# A nanobody interface with MraZ

The target was the transcriptional regulator MraZ from Sutterellaceae: MFQGTTLITLDDKGRLALPKRARDEAAADGVIVAARHPDGCLVLYPPSAWAPKRDALLKLPFSARGFVRLVLGSAEELKVDRAGRVLIPAGLRELAGLEREAALVGWGDHFELWDRARLTAAEAQAVAQTVEDLDFTF

The starting binder was a nanobody (VHH) of 117 residues: QWQLVESGGGLVQAGGSLRLSCTASGFTLSIFSVGWYRQTAGNEREWVAFIFSSGITIYADSVKGRFTISRDNAKNTVYLQMNSLKPEDTAVYYCAASRFLGPVYSWGQGTPVTVSS

Predicted complex (target, then binder):
Amino acid sequence: MFQGTTLITLDDKGRLALPKRARDEAAADGVIVAARHPDGCLVLYPPSAWAPKRDALLKLPFSARGFVRLVLGSAEELKVDRAGRVLIPAGLRELAGLEREAALVGWGDHFELWDRARLTAAEAQAVAQTVEDLDFTF
Amino acid sequence: QWQLVESGGGLVQAGGSLRLSCTASGFTLSIFSVGWYRQTAGNEREWVAFIFSSGITIYADSVKGRFTISRDNAKNTVYLQMNSLKPEDTAVYYCAASRFLGPVYSWGQGTPVTVSS
């Protein structure tokens, strides 16, 4: 189970160090799955957690094929090295806007990998919306 | 604390329309994906529609073209507009919040919809 936000950095080659919990869950297979999230980040799944999500995506109706292609068509098994690092391919980094400063956000069975500026902007918009609601209720 | 409340269900004649609402309290719904599901007695819960925080929507084939999912983040609410209702749409409708394809963070209590012929 993954929870909370971990601030991380990518190295010059695009590698990040997985948190211990993610390294432990990836250890049996030595891989982690990365795919695009429609909200502009990447999802990172241990293989055991990915399998049921892949199966659920394949059961979606034909009308959802654009969404299925976005997620499954971008999905890559990434090798976890001996130091517990994973290289995020350049293509996925470009799509997610990943630079050096990033964050892993835990959502139970997976992480979201965010560019830190994108995450900050998304959270600032959510907070601003809440403050506007309070202003209207007074 | 974290609650989802469905409303807008009821009795309607075939061909009619209903608008279901799913309102969150205790958390900001705008950062979640929201799904509508329905369940008839003795059957498994059936997925109906999804809306992501990005605004991308997907629909089950059985409701495509008749149902529309939308969100109003200012009201912390997601809607399911159900048009051209059929007796086979009769079910208890539930909303659920998640970030992607699970795990589900919260389920509502359900709102019953009955479509008479």

The site on MraZ combined helical surfaces (including K53, L57, F67 and Q125 to A128), strands (including H37, V43 and E112) and loops (including P38, D39, L60 and W107). All structures and binding effects described here were predicted by computation, and none was measured.

Residues are numbered sequentially along each chain, without an antibody numbering scheme. Every change was made in the binder, and each mutant was built from and compared with the incumbent, the best design up to that point.

## Across the three CDRs

The complex between the target and the R99→Y mutant, altered in CDR3, was predicted to hold less tightly than the starting one. The change traded a positive charge for an aromatic ring, but neither design could be placed reliably on MraZ, so no contact explained the loss.

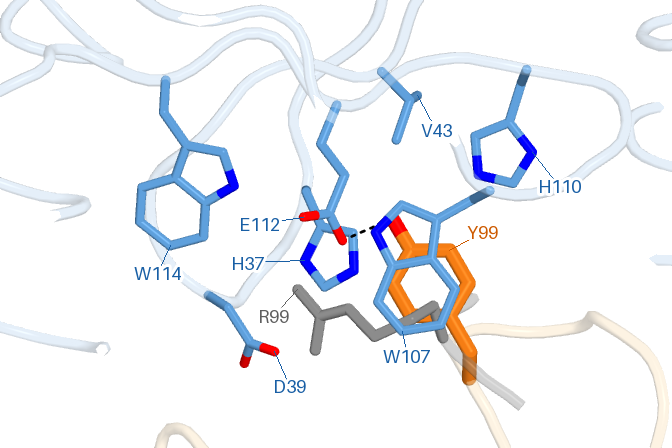
R99→Y, with the old side chain in gray, the new one in orange and target residues, including D39, W107 and E112, in blue. The close-ups each come from a single predicted structure, whose polar contacts are dashed; only those that persist from model to model count as bonds in the text.

I31→G in CDR1 with Y59→T in CDR2 made for a worse predicted binder. Both side chains became smaller, and with the binding geometry still uncertain, their effects could not be traced or separated.

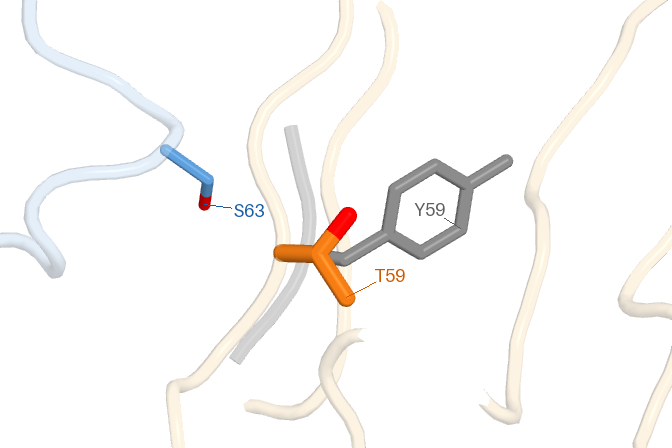
Y59→T beside target S63.

In the CDR3 mutant L101→W, the modelled interaction was roughly preserved. The larger side chain brought no well-defined binding mode, and the starting design remained the incumbent.

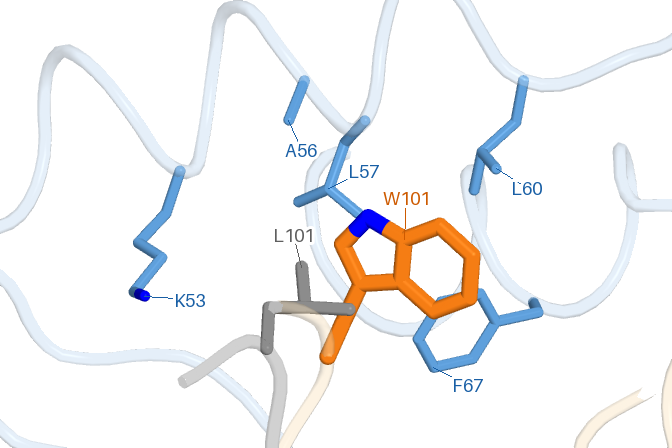
L101→W with target K53, L57, L60 and F67.

When the binder took on S53→A in CDR2 and R99→F, the result was a predicted loss of binding. Again there were no dependable contacts to interpret.

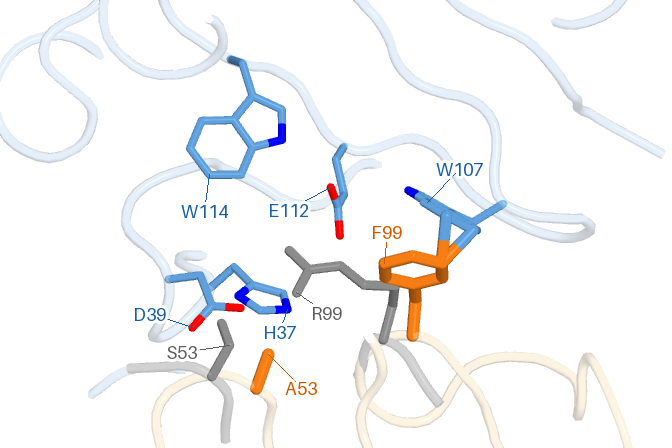
R99→F and S53→A with target H37, D39, W107 and E112.

The complex with the CDR1 mutant S30→G was predicted to hold more tightly than the incumbent's. The binder now settled into a defined position, with G30 just grazing target A126. So faint a contact hardly explained the gain; glycine may have allowed a closer approach or a backbone shape that serine disfavored. This mutant became the incumbent.

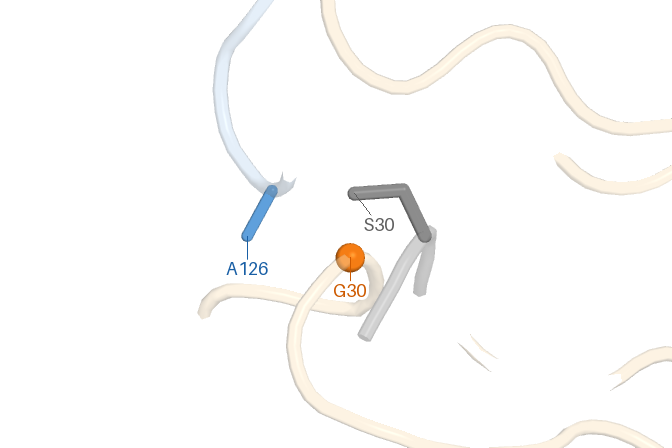
S30→G beside target A126.

## The contacts of CDR1 and CDR3

P103→V with Y105→F, both in CDR3, made for an essentially unchanged binder in the prediction. P103 had brushed target K53 and D109, while Y105 had rested against target W107 and hydrogen-bonded to its backbone. Neither replacement kept a consistent contact, which suggested that these interactions were dispensable. The pair was not kept.

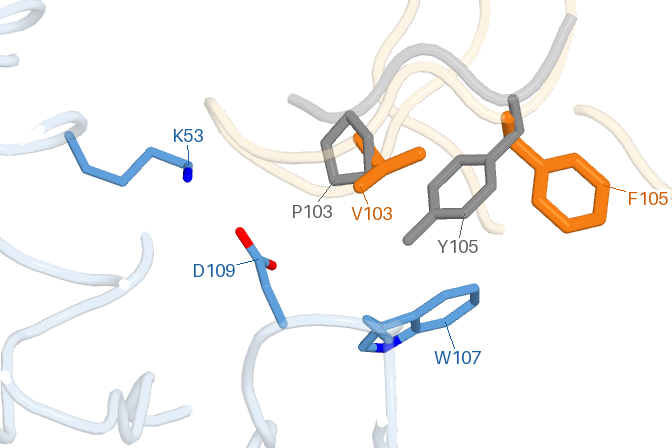
Y105→F and P103→V with target K53, W107 and D109.

In the mutant carrying I31→V and L101→Y, the computed interaction was greatly weakened. I31 had lightly touched target W107 and A126, and L101 had lain against target L57 and F67; afterwards the binder had no reliable placement. A tyrosine hydroxyl may have been costly in that nonpolar patch, but neither change was tested alone.

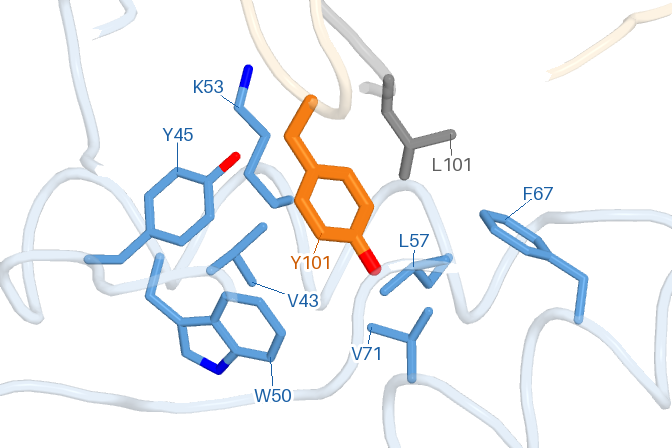
L101→Y, laid onto the earlier design's pose, with target Y45, K53, L57 and F67.

Giving the binder G30→I led to a predicted loss of binding. Where glycine had only grazed target A126, isoleucine pressed against Q125, A126 and Q129, and the binder shifted. Framework W47 and D61 gained contacts with target L60 and P61, but framework N73 and A74 lost their hydrogen bonds to the target backbone at Q125 and A128. The added bulk seemed to lever this edge of the framework away.

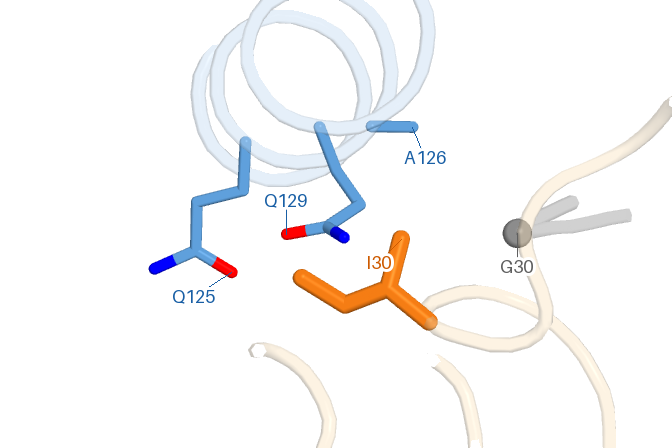
G30→I with target Q125, A126 and Q129.

## Around target D39 and F67

The CDR1 mutant S33→D was predicted to bind about as tightly as the incumbent. Serine had made no lasting contact, whereas aspartate sat near the similarly charged target D39. Binder A74 lost its contacts with target A128 and Q129, and binder R99 lost a backbone hydrogen bond to target H37. The contacts did not explain why these apparent costs were tolerated. The incumbent stayed.

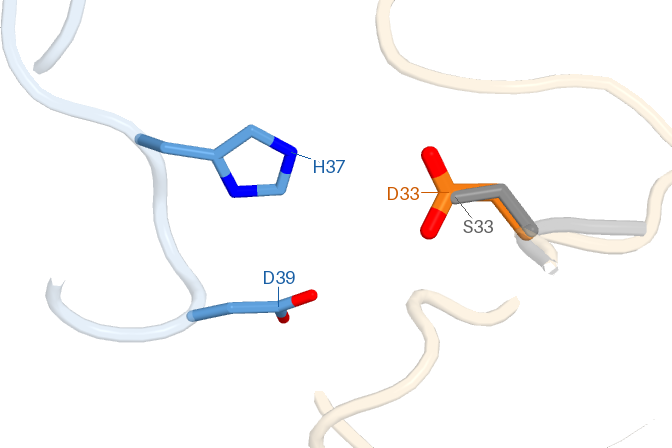
S33→D with target H37 and D39.

R99→F on its own made for a far worse predicted binder. The arginine had formed salt bridges with target D39 and E112, leaned on target W107 and made the backbone hydrogen bond to H37. With phenylalanine, no defined binding mode remained. A ring can offer nonpolar surface but cannot pair with two carboxylates, so the missing charge was the likely cause.

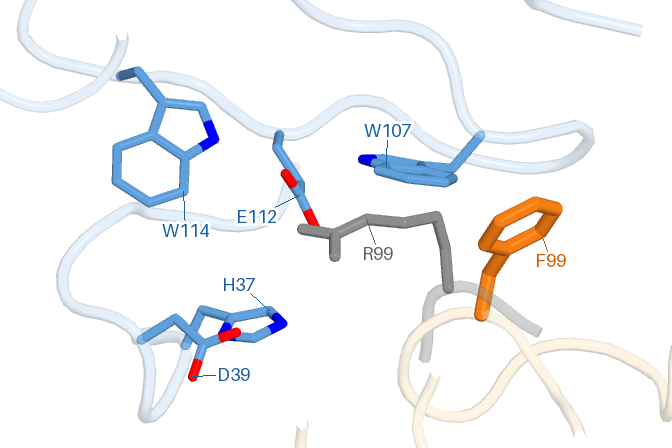
R99→F with target H37, D39, W107 and E112.

In the mutant combining L29→F in CDR1 with R99→F, the modelled interaction was severely weakened. L29 had made no regular target contact, and the mutant could not be placed with confidence. Replacing R99 had already been enough to do this, so the effect of F29 remained unknown.

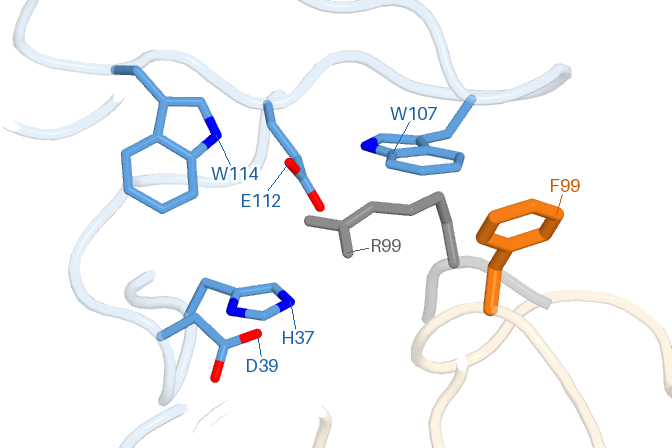
R99→F in the double mutant, with target D39, W107, E112 and W114.

When the binder took on S33→D and L101→W together, predicted binding improved. D33 again lay near target D39. Where leucine had contacted target L57 and F67, tryptophan met L60 and F67 and made a backbone hydrogen bond to target K53. The neighbouring binder residue F100 gained its own backbone bond to K53 and a contact with target P38, although R99 lost its bond to target H37.

Since S33→D alone had been neutral, the broad indole ring was the likelier source of the gain. Yet L101→W had not helped the starting design, so its benefit may have depended on G30, D33 or both. Both changes passed into the new incumbent.

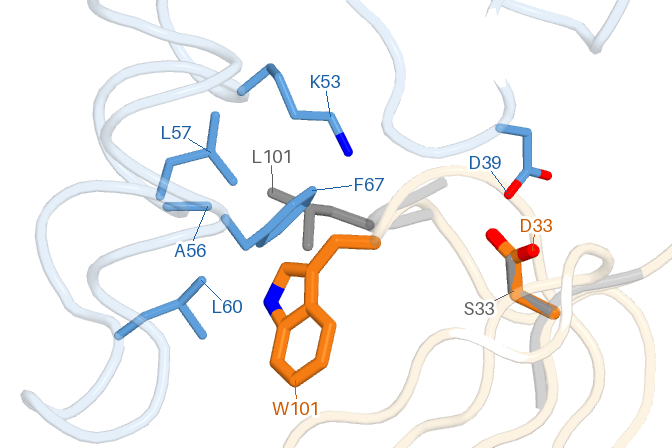
L101→W and S33→D with target D39, K53, L57, L60 and F67.

The complex with the R99→Q mutant was predicted to hold far less tightly than the incumbent's. Arginine had still bridged target D39 and E112 beside W107, and with glutamine the binder had no settled position. Glutamine is polar but neutral, which suggested that hydrogen-bonding ability could not stand in for arginine's charge and reach.

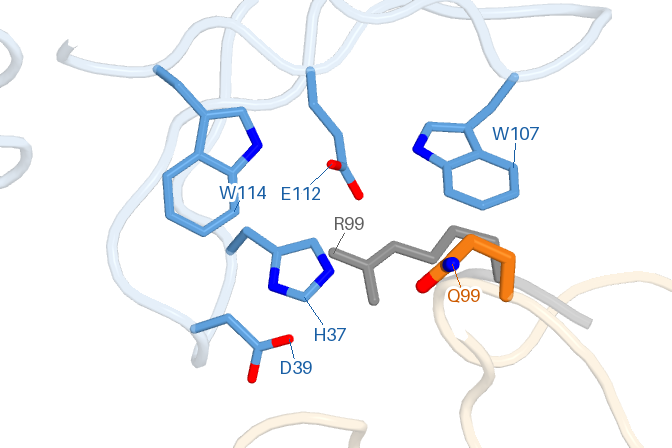
R99→Q with target H37, D39, W107 and E112.

## CDR2 and the neighbouring loops

S54→T in CDR2 made for a worse binder in the prediction. Threonine kept serine's packing and one hydrogen bond with target D39 but lost the backbone hydrogen bond to it, while binder S53 gained a bond to the same aspartate. The extra methyl group may have disturbed a close fit. Serine was retained.

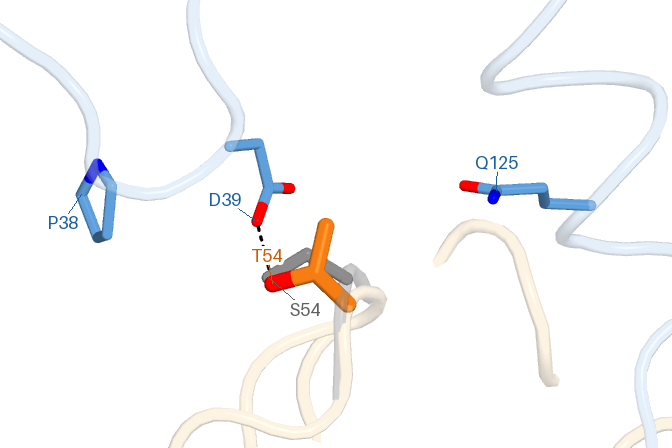
S54→T with target P38, D39 and Q125.

In the CDR2 mutant I58→M, the computed interaction was strengthened. Isoleucine had contacted target F67, and methionine reached both F67 and A64. Its longer, unbranched side chain probably followed this nonpolar surface more closely. The mutant became the incumbent.

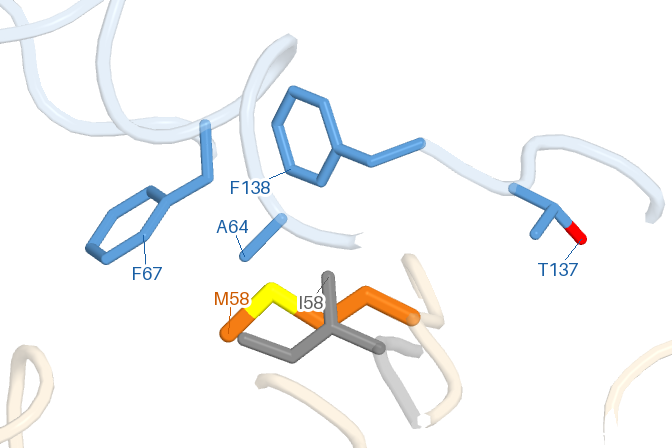
I58→M with target A64 and F67.

Introducing S53→Y and R99→V brought a large predicted loss of binding. Binder S53 had only skimmed target D39 and Q125, whereas R99 had held both salt bridges, and the mutant lacked a reliable placement. The outcome matched the other R99 replacements, though crowding by the tyrosine could not be excluded.

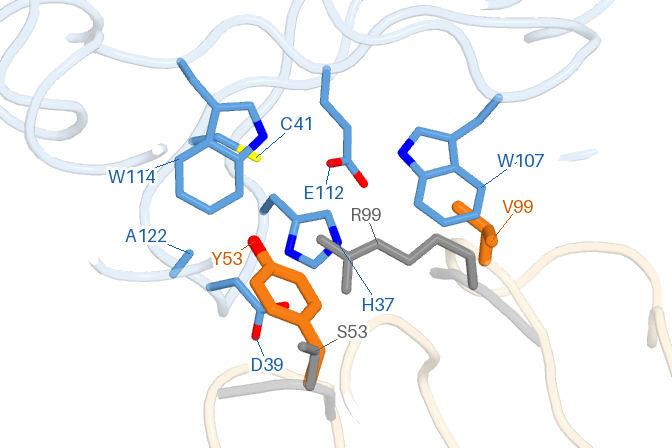
R99→V and S53→Y, laid onto the earlier design's pose, with target D39, W107, E112 and A122.

The W101→F mutant was expected to bind less tightly than the incumbent. Phenylalanine kept the backbone bond to target K53 and the contacts with L60 and F67, but no longer reached L57. Binder N73 gained a contact with target V127, which apparently did not make up for the smaller ring. Tryptophan stayed.

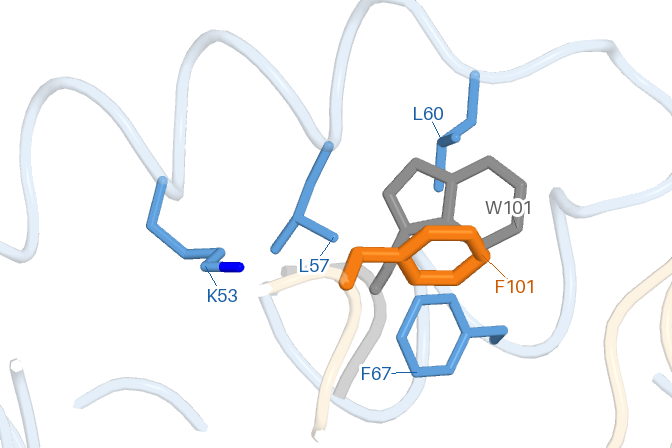
W101→F with target K53, L57, L60 and F67.

T28→F with G30→R, both in CDR1, made for a much worse predicted binder. Light touches around target A126 and V127 gave way to F28 lying against target L134 and R30 against A126. The binder shifted, and its N73 lost its hold on target Q125 and A126. This resembled G30→I and suggested crowding at position 30, although F28 may have shared the blame.

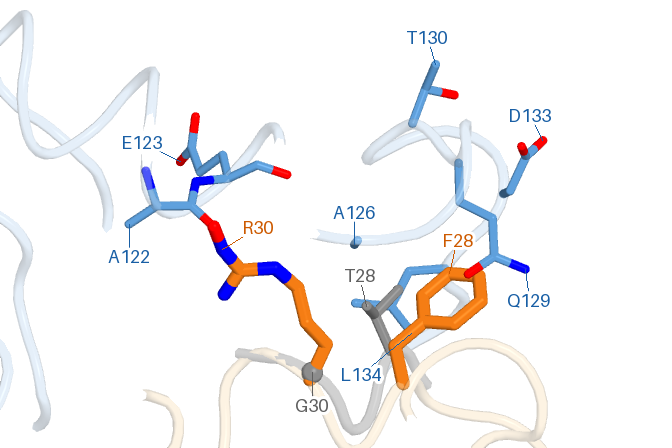
T28→F and G30→R with target A126, Q129, D133 and L134.

## The whole interface

The best design overall carried S30→G, S33→D, I58→M and L101→W. It was predicted to bind far better than the start, with a confidently modelled interface.

Its sequence was: QWQLVESGGGLVQAGGSLRLSCTASGFTLGIFDVGWYRQTAGNEREWVAFIFSSGITMYADSVKGRFTISRDNAKNTVYLQMNSLKPEDTAVYYCAASRFWGPVYSWGQGTPVTVSS

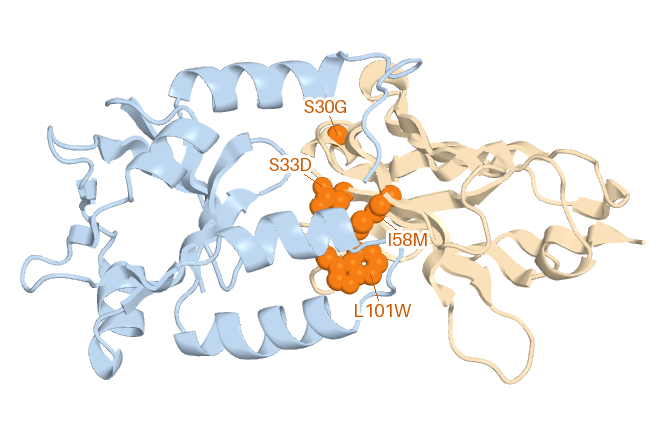
The final complex, with the target in pale blue, the binder in pale orange and the side chains that differ from the start as orange spheres.

The predictions favored a binder anchored through CDR3. Position 99 called for arginine, paired with target D39 and E112, and every mutant lacking it fared worse. Position 101 did best with tryptophan spanning target L57, L60 and F67. Between them, binder F100 nestled among target residues including P38, V43, Y45 and V71, though it was never varied.

Around this core, the predictions favored flexible, nonpolar methionine at 58 against target A64 and F67, a small serine at 54 bonding to target D39, and glycine at 30, which appeared to let framework N73 reach the target backbone. Aspartate at 33 and the paired changes at 103 and 105 were tolerated. The things to avoid, by these predictions, were a neutral residue at 99, a smaller ring at 101, branching at 54 and added bulk at 30.